# Nanobody mutations against UPF0235 protein IPM54_15470

The target is UPF0235 protein IPM54_15470 from Polyangiaceae.

Target sequence: MSQPPNSLPGEWDRLEVSERAGAVRFSVHVRPRSSRSAIIGVRDGSLDVALTSPPAEGAANDELRKLLARAFEVTRRDVNIIVGLASRSKLIEINGITPALVRELLSKAKR

Starting nanobody, numbered sequentially along the chain: QVQLVESGGGLVQAGGSLRLACIASGRTSSIDLVAWFRQAPGKEREFVAAIQWDGRFTYYGESVKGRFTISRDNAKNTVYLQMNRLKPEDTAVYFCAAVEKGRYGSDENTVFDFWGQGTQVTVSS

Backbone model:
């Protein structure tokens, strides 16, 4: 099949992203105990993410850092969980990318 | 360093409003983010809201989204928490906290370097 869908233009534009000094910040909503580790979409301005880890503590945070690092083509050191470390709603900072690149990479990651 | 002083707590009836203030002094240029946390007796400390010190971006906990608003006044080095439609379950000691630029860790206690003393908010039925 040679026709990629043009559906969902602007889905990733609904992600609320702030830029600061060579980094981006956005909120993430985590769905724990999922069957797979994946970026799902955008929910109320936040990135909606499924993780396989239970909601407890460091395992979910480590899994989240891995998922985001791969999706945004950065190292784990570039992904920081600033707020909400013990909750399903988290504030994330990623160094070395721009809001435009965030949306571009999210579009590519779905494929 | 940085010193944080909260004010504005008190007793209020359910459905009412309060406005908390967090006044920062000292080396305030190093601040990246100011956040409000709360802790009720016998419960774990809960994230309430956060605001970038030099920016426009705000963040809210699920239990307060749509009811609470965090804002700042750069001229006064002050961050406000406007709390509307208060419920008895909002009863807690409210703390403001700050993190310096570039200081992030694996849990909330290690990320926030400076804490205020807390201010009591009591919401009666």
């Amino acid at each position: 099949m040679s026709q990629p869908p043009n559906s969902l233009p602007g889905e990733w534009d609904r992600l609320e992203v702030s830029e600061r000094a060579g980094a981006v910040r956005f909120s993430v909503h985590v769905r724990p105990r999922s069957s797979r580790s994946a970026i799902i979409g955008v929910r109320d301005g936040s990135l909606d993410v499924a993780l396989t880890s239970p909601p407890a503590e460091g395992a979910a945070n480590d899994e989240l850092r891995k998922l985001l690092a791969r999706a945004f083509e950065v190292t784990r050191r570039d992904v920081n969980i600033i707020v909400g470390l013990a909750s399903r709603s988290k504030l994330i900072e990623i160094n070395g990318i721009t809001p435009a690149l965030v949306r571009e990479l999210l579009s590519k990651a779905k494929r | 360093q940085v010193q944080l002083v909260e004010s504005g707590g008190g007793l209020v009836q359910a459905g009412g409003s309060l406005r908390l203030a967090c006044i920062a002094s000292g080396r305030t240029s190093s601040i990246d983010l100011v956040a409000w946390f709360r802790q009720a007796p016998g419960k774990e400390r809960e994230f309430v809201a956060a605001i970038q010190w030099d920016g426009r971006f705000t963040y809210y906990g699920e239990s307060v989204k749509g009811r609470f608003t965090i804002s700042r006044d750069n001229a006064k080095n002050t961050v406000y928490l406007q709390m509307n439609r208060l419920k008895p379950e909002d009863t807690a000691v409210y703390f403001c906290a700050a993190v310096e630029k570039g200081r992030y860790g694996s849990d909330e206690n290690t990320v926030f370097d400076f804490w205020g003393q807390g201010t009591q908010v009591t919401v009666s039925s």

All structures and binding outcomes here are predictions from modeled interfaces, not measurements.

## Step 1: L33Q, F57Y, S106R

With L33Q, F57Y and S106R, predicted binding is much weaker than for the starting design, which remains the parent. In the parent, L33 in CDR1 rests against target L91, F57 in CDR2 against target V17 and S18, and S106 in CDR3 has no stable partner. The variant cannot be placed reliably. Making two hydrophobic contacts more polar may hurt, but no single mutation can be blamed.

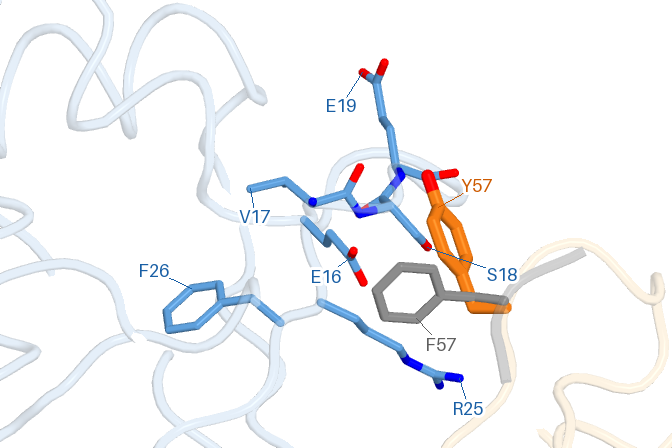
F57Y near target V17 and S18, with the variant laid onto the parent's pose (old side chain gray, new one orange, target residues blue). Here and below, any dashes link polar atoms that lie close in one sampled model; only those that persist from model to model count as bonds in the text.

## Step 2: Q52E

Q52E, in CDR2, is predicted to be advantageous and enters the parent. The glutamine hydrogen-bonds to target S18 and R25. Glutamate keeps the S18 bond, lies against R20 and forms salt bridges with both R20 and R25. Adding negative charge beside two arginines, at almost unchanged size, probably explains the gain, which comes despite binder Y104 losing contact with target N80.

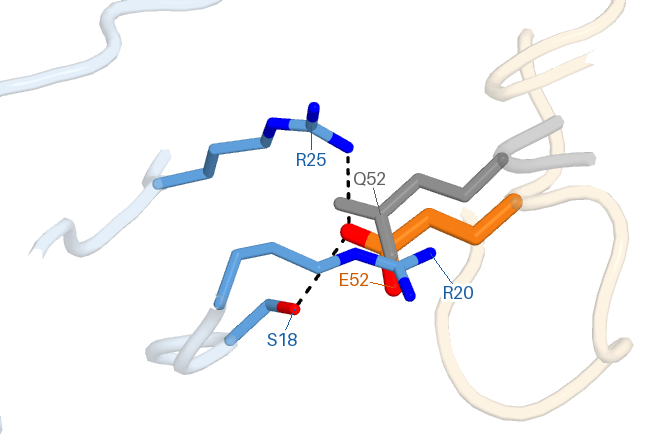
Q52E with target S18, R20 and R25.

## Step 3: E52Y, Y104W, T110R

The combination of E52Y, Y104W and T110R is predicted to be severely damaging and is discarded. Tyrosine cannot form the salt bridges of E52. In CDR3, tryptophan enlarges a residue lying against target I82 and E93, and arginine replaces a threonine that only grazes target I81 and I82. No dependable pose emerges, so the lost charge pairing is only one possible cause.

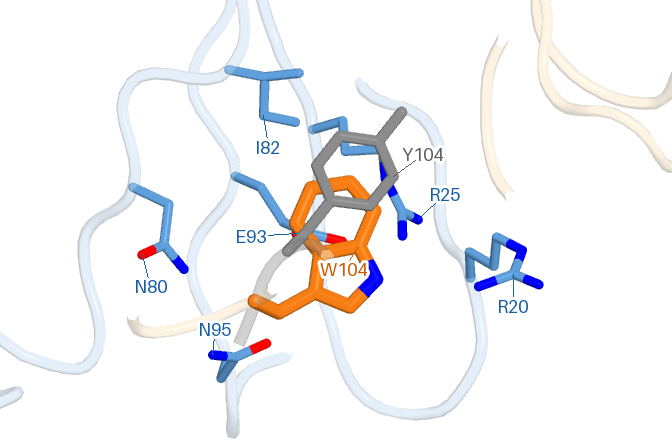
Y104W near target N80, I82 and E93.

## Step 4: E52L

Predicted binding is weaker with E52L, and the parent keeps its glutamate. Leucine leans against target R25 but gives up the S18 hydrogen bond and both salt bridges. Binder K101 also ends up close to the like charge of target R20. Nonpolar contact appears to be a poor substitute for an acid here.

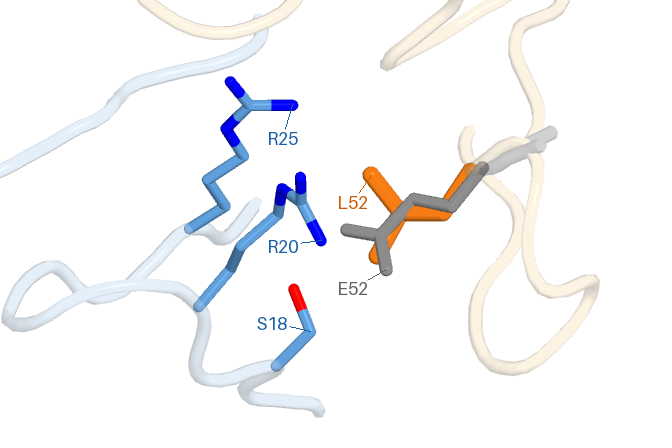
E52L with target S18, R20 and R25.

## Step 5: Y104G

Y104G is predicted to be tolerated, with no clear change, and is not adopted. The CDR3 ring that touched target I82 and E93 is gone, and glycine merely brushes target N80. The pose shifts, and binder S106 gains a backbone hydrogen bond to target R65. Either the tyrosine contributes little or the new arrangement compensates for it.

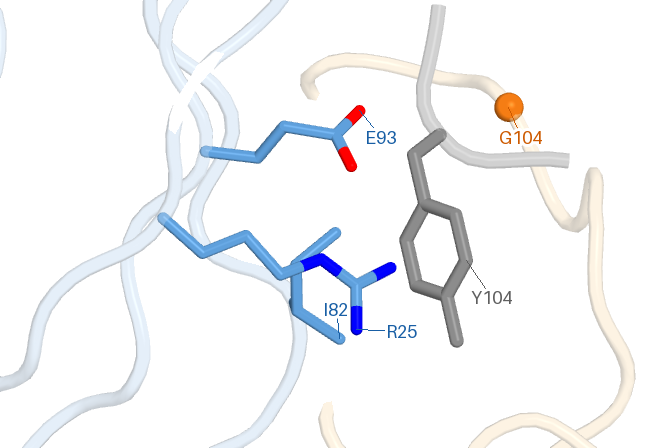
Y104G near target R25, I82 and E93.

## Step 6: D32Q, D107G, T110I

Together, D32Q, D107G and T110I make predicted binding far weaker, so the parent stands. D32 in CDR1 forms salt bridges with target R20 and R25, which neutral glutamine cannot reproduce. In CDR3, D107 makes only marginal contact with target R65, and T110 with I81 and I82. Losing D32 is a plausible cause, but it is not tested alone and the variant's placement is uncertain.

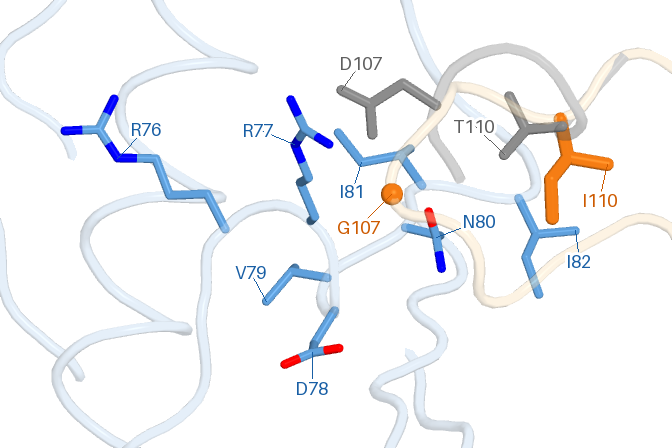
D107G and T110I near target N80, I81 and I82, with the variant laid onto the parent's pose.

## Step 7: L33F, D54Y, F57Y

L33F, D54Y and F57Y are predicted to be highly damaging as a set, and none is retained. They add bulk against target L91, remove the CDR2 acid paired with target R20, and add a hydroxyl to the ring beside target V17 and S18. The model finds no trustworthy binding mode. F57Y also occurs in step 1, but its own effect is not isolated in either case.

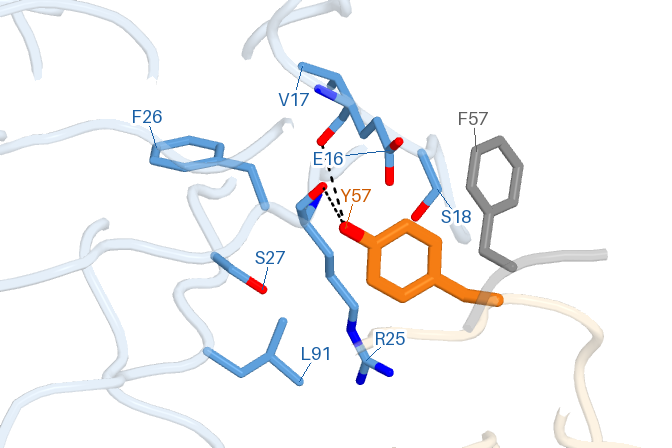
F57Y near target V17, S18 and F26.

## Step 8: Y104R

Predicted binding is much stronger with Y104R, and this variant becomes the parent. The arginine gives up the tyrosine's contacts with target I82 and E93 and finds no consistent partner of its own. The pose shifts, however: binder S106 and E108 form backbone-to-backbone hydrogen bonds with target I81, and binder D107 settles against target L85.

The gain may therefore come from CDR3 fitting along this target strand. Glycine gives no such gain, so removing the ring seems insufficient, and the contacts do not reveal why arginine helps.

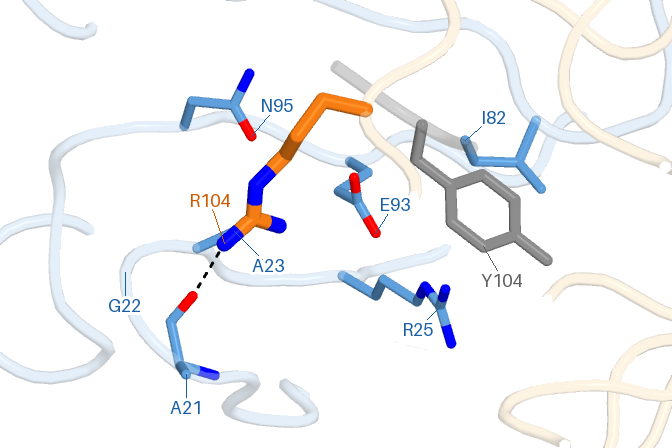
Y104R near target A21, R25, I82 and E93.

## Step 9: Y59F, S106G, V111L

Y59F, S106G and V111L are jointly predicted to be advantageous, and all are carried forward. In CDR2, Y59 touches only target L91, whereas phenylalanine also reaches S27, V83, S89 and K90. In CDR3, G106 makes a backbone hydrogen bond to target N80 in place of the serine's bond to I81, and L111 keeps the valine's hydrophobic contact with target I82. Binder E108 loses its backbone bond to I81. The gain cannot be assigned to any one mutation.

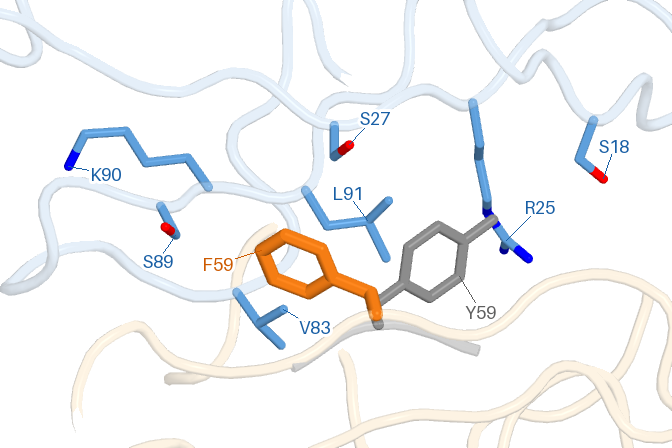
Y59F with target S27, V83, S89, K90 and L91.

## Step 10: F57I, G105S, E108F

Predicted binding becomes much weaker with F57I, G105S and E108F, which are dropped. I57 keeps target E16 and S18 but loses F26 and L91, and S105 loses the glycine's faint contact with target N80. In the parent, E108 pairs backbones with target I82, lies against V83 and L85, and hydrogen-bonds to the backbone of G84 and L85. F108 instead meets target R65.

The pose shifts, and binder D107, L111 and F112 lose their contacts with target L85, I82 and V83, respectively. This broad loss of CDR3 contact probably accounts for much of the decline.

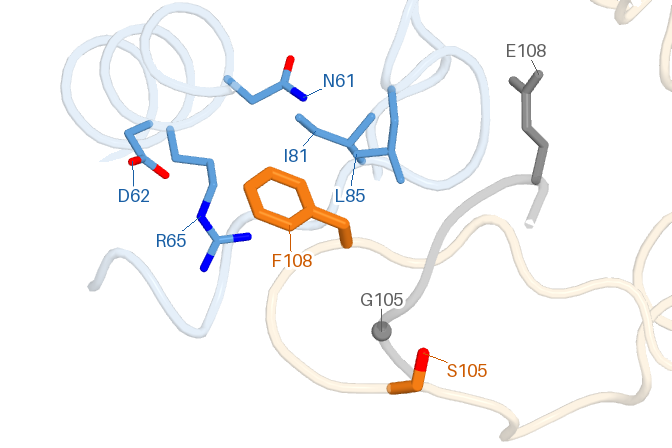
E108F and G105S near target R65, I81 and L85, with the old binder laid onto the new pose.

## Step 11: G55S, K101Y, N109L

G55S, K101Y and N109L are predicted to be tolerated, without clear benefit, and the parent is unchanged. Neither G55 in CDR2 nor K101 in CDR3 has a lasting target contact. S55 now skims target S18 and R20, and Y101 skims R20 and A21. L109 sits more firmly against target L85 than the asparagine does. These additions may be too peripheral to matter, or their effects may cancel.

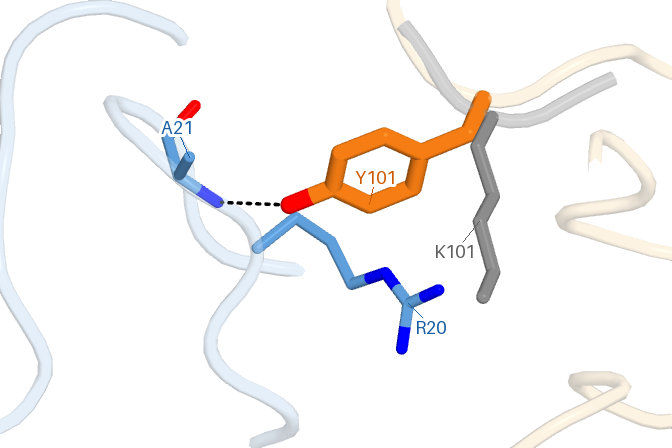
K101Y near target R20 and A21.

## Step 12: F57A

F57A is predicted to be damaging and is not kept. The phenylalanine spans target E16, S18, F26 and L91, while alanine only just reaches S18. Binder F59 also loses target S27, and binder R56 comes near the like charge of target R20. A new backbone hydrogen bond between framework E62 and target S89 does not compensate. The ring appears to fill space that a methyl group cannot.

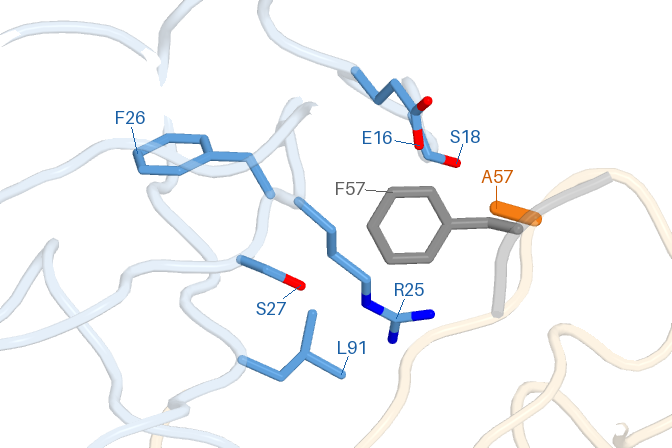
F57A with target E16, S18, F26 and L91.

## Step 13: F59Y

Predicted binding is essentially unchanged by the reversion F59Y, so the parent retains phenylalanine. Tyrosine keeps only target L91 from the ring's wider set of contacts, while framework K65 of the binder gains a hydrogen bond to target S89. Either ring seems acceptable, which suggests that the gain in step 9 owes more to S106G, V111L or both.

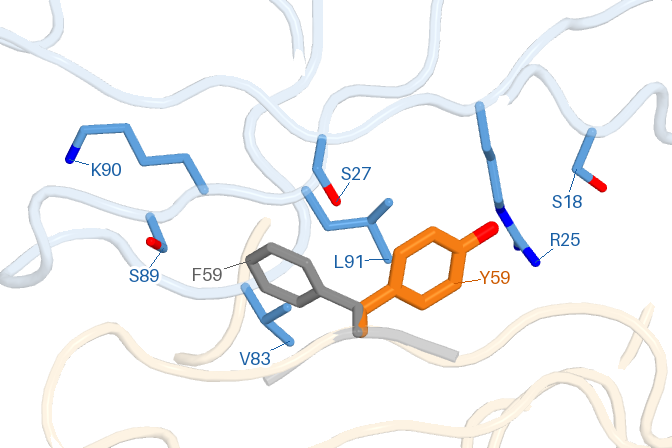
F59Y with target S27, V83, S89, K90 and L91.

## Step 14: G55S, R56D, K101Y

With G55S, R56D and K101Y, predicted binding is stronger, and all three join the parent. None of the replaced residues has a steady partner. S55 now lightly touches target S18 and Y101 rests on target A21, while D56 in CDR2 still makes no regular contact.

Step 11 shares G55S and K101Y without a gain, which points to R56D, unless N109L masks a benefit there. Reversing the charge may suit the nearby target arginines, although no direct contact confirms this.

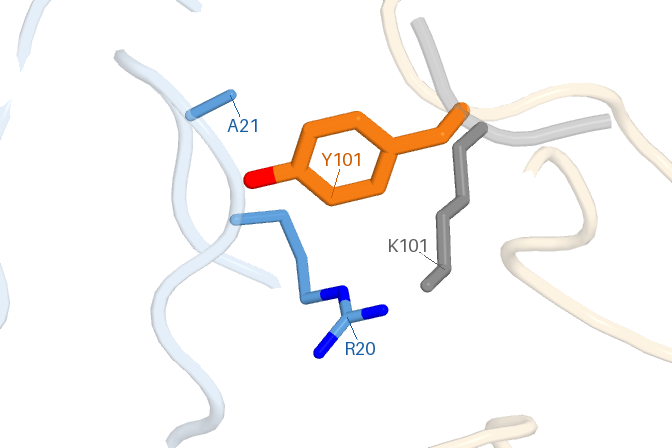
K101Y near target R20 and A21.

## Step 15: E52Q, D54Q, G105H

E52Q, D54Q and G105H leave predicted binding weaker, and the parent is retained. Q52 hydrogen-bonds to target S18 and R25 but loses both salt bridges, and Q54 loses the aspartate's bridge to target R20. H105 hydrogen-bonds to the backbone of target R77, where glycine only skirts N80, E93 and N95. Binder D32 also comes near the like charge of target E93. Neutralizing two acids is the likeliest cause, in line with step 2.

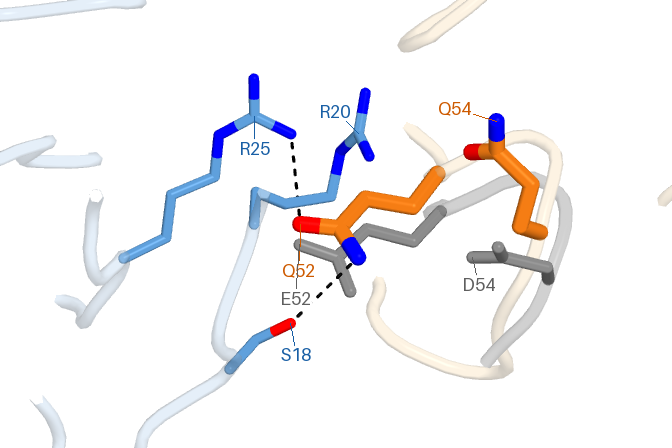
E52Q and D54Q with target S18, R20 and R25.

## Step 16: E52V

E52V is predicted to be damaging and is set aside. Short, nonpolar valine makes only glancing contact with target S18, R20 and R25, forfeiting the hydrogen bond and salt bridges. Binder D32 and Y101 gain contact with R20 but do not make up the loss. As with leucine, the missing carboxylate is the probable reason.

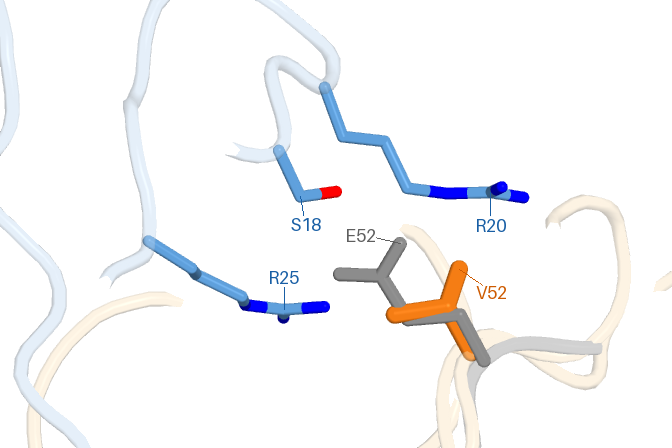
E52V with target S18, R20 and R25.

## The resulting design and what the target favors

The best design comes from step 14 and carries Q52E, G55S, R56D, Y59F, K101Y, Y104R, S106G and V111L. Its modeled interface is confident, and predicted binding is much stronger than at the start.

Final sequence: QVQLVESGGGLVQAGGSLRLACIASGRTSSIDLVAWFRQAPGKEREFVAAIEWDSDFTFYGESVKGRFTISRDNAKNTVYLQMNRLKPEDTAVYFCAAVEYGRRGGDENTLFDFWGQGTQVTVSS

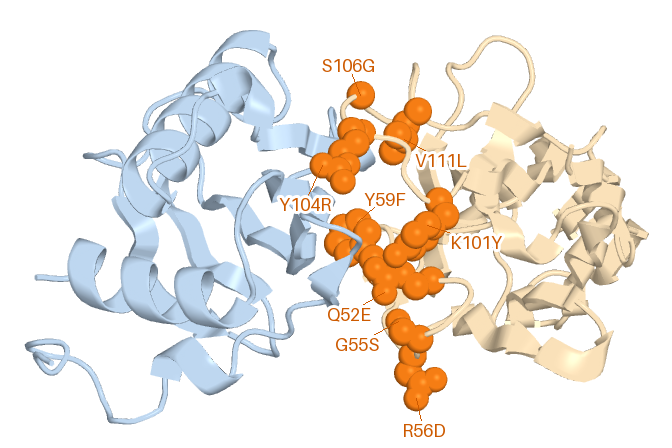
The whole final complex, with the target pale blue, the binder pale orange and side chains that differ from the start as orange spheres.

The predictions favor acids facing target R20 and R25. Binder D32 and E52 pair with both, and D54 with R20. The evidence is clearest at position 52, where glutamate outperforms glutamine, leucine and valine. Beside this cluster, they favor aromatic rings over target L91: phenylalanine at binder position 57, and phenylalanine or tyrosine at 59.

In CDR3, the predictions favor arginine at 104, which in the final model hydrogen-bonds to the backbone of target A21, next to the contact made by Y101. The rest of the loop follows target N80 to L85. Binder G106 hydrogen-bonds to N80, D107 touches L85, and E108 bonds to the backbone of I82, G84 and L85. Hydrophobic L111 covers target I82, while F112 and framework F47 cover target V83.

The changes to avoid, on these predictions, are neutralizing the acids that face the arginines, trimming F57 to a small side chain, and making combinations of mutations that pull CDR3 away from target I82, V83 and L85.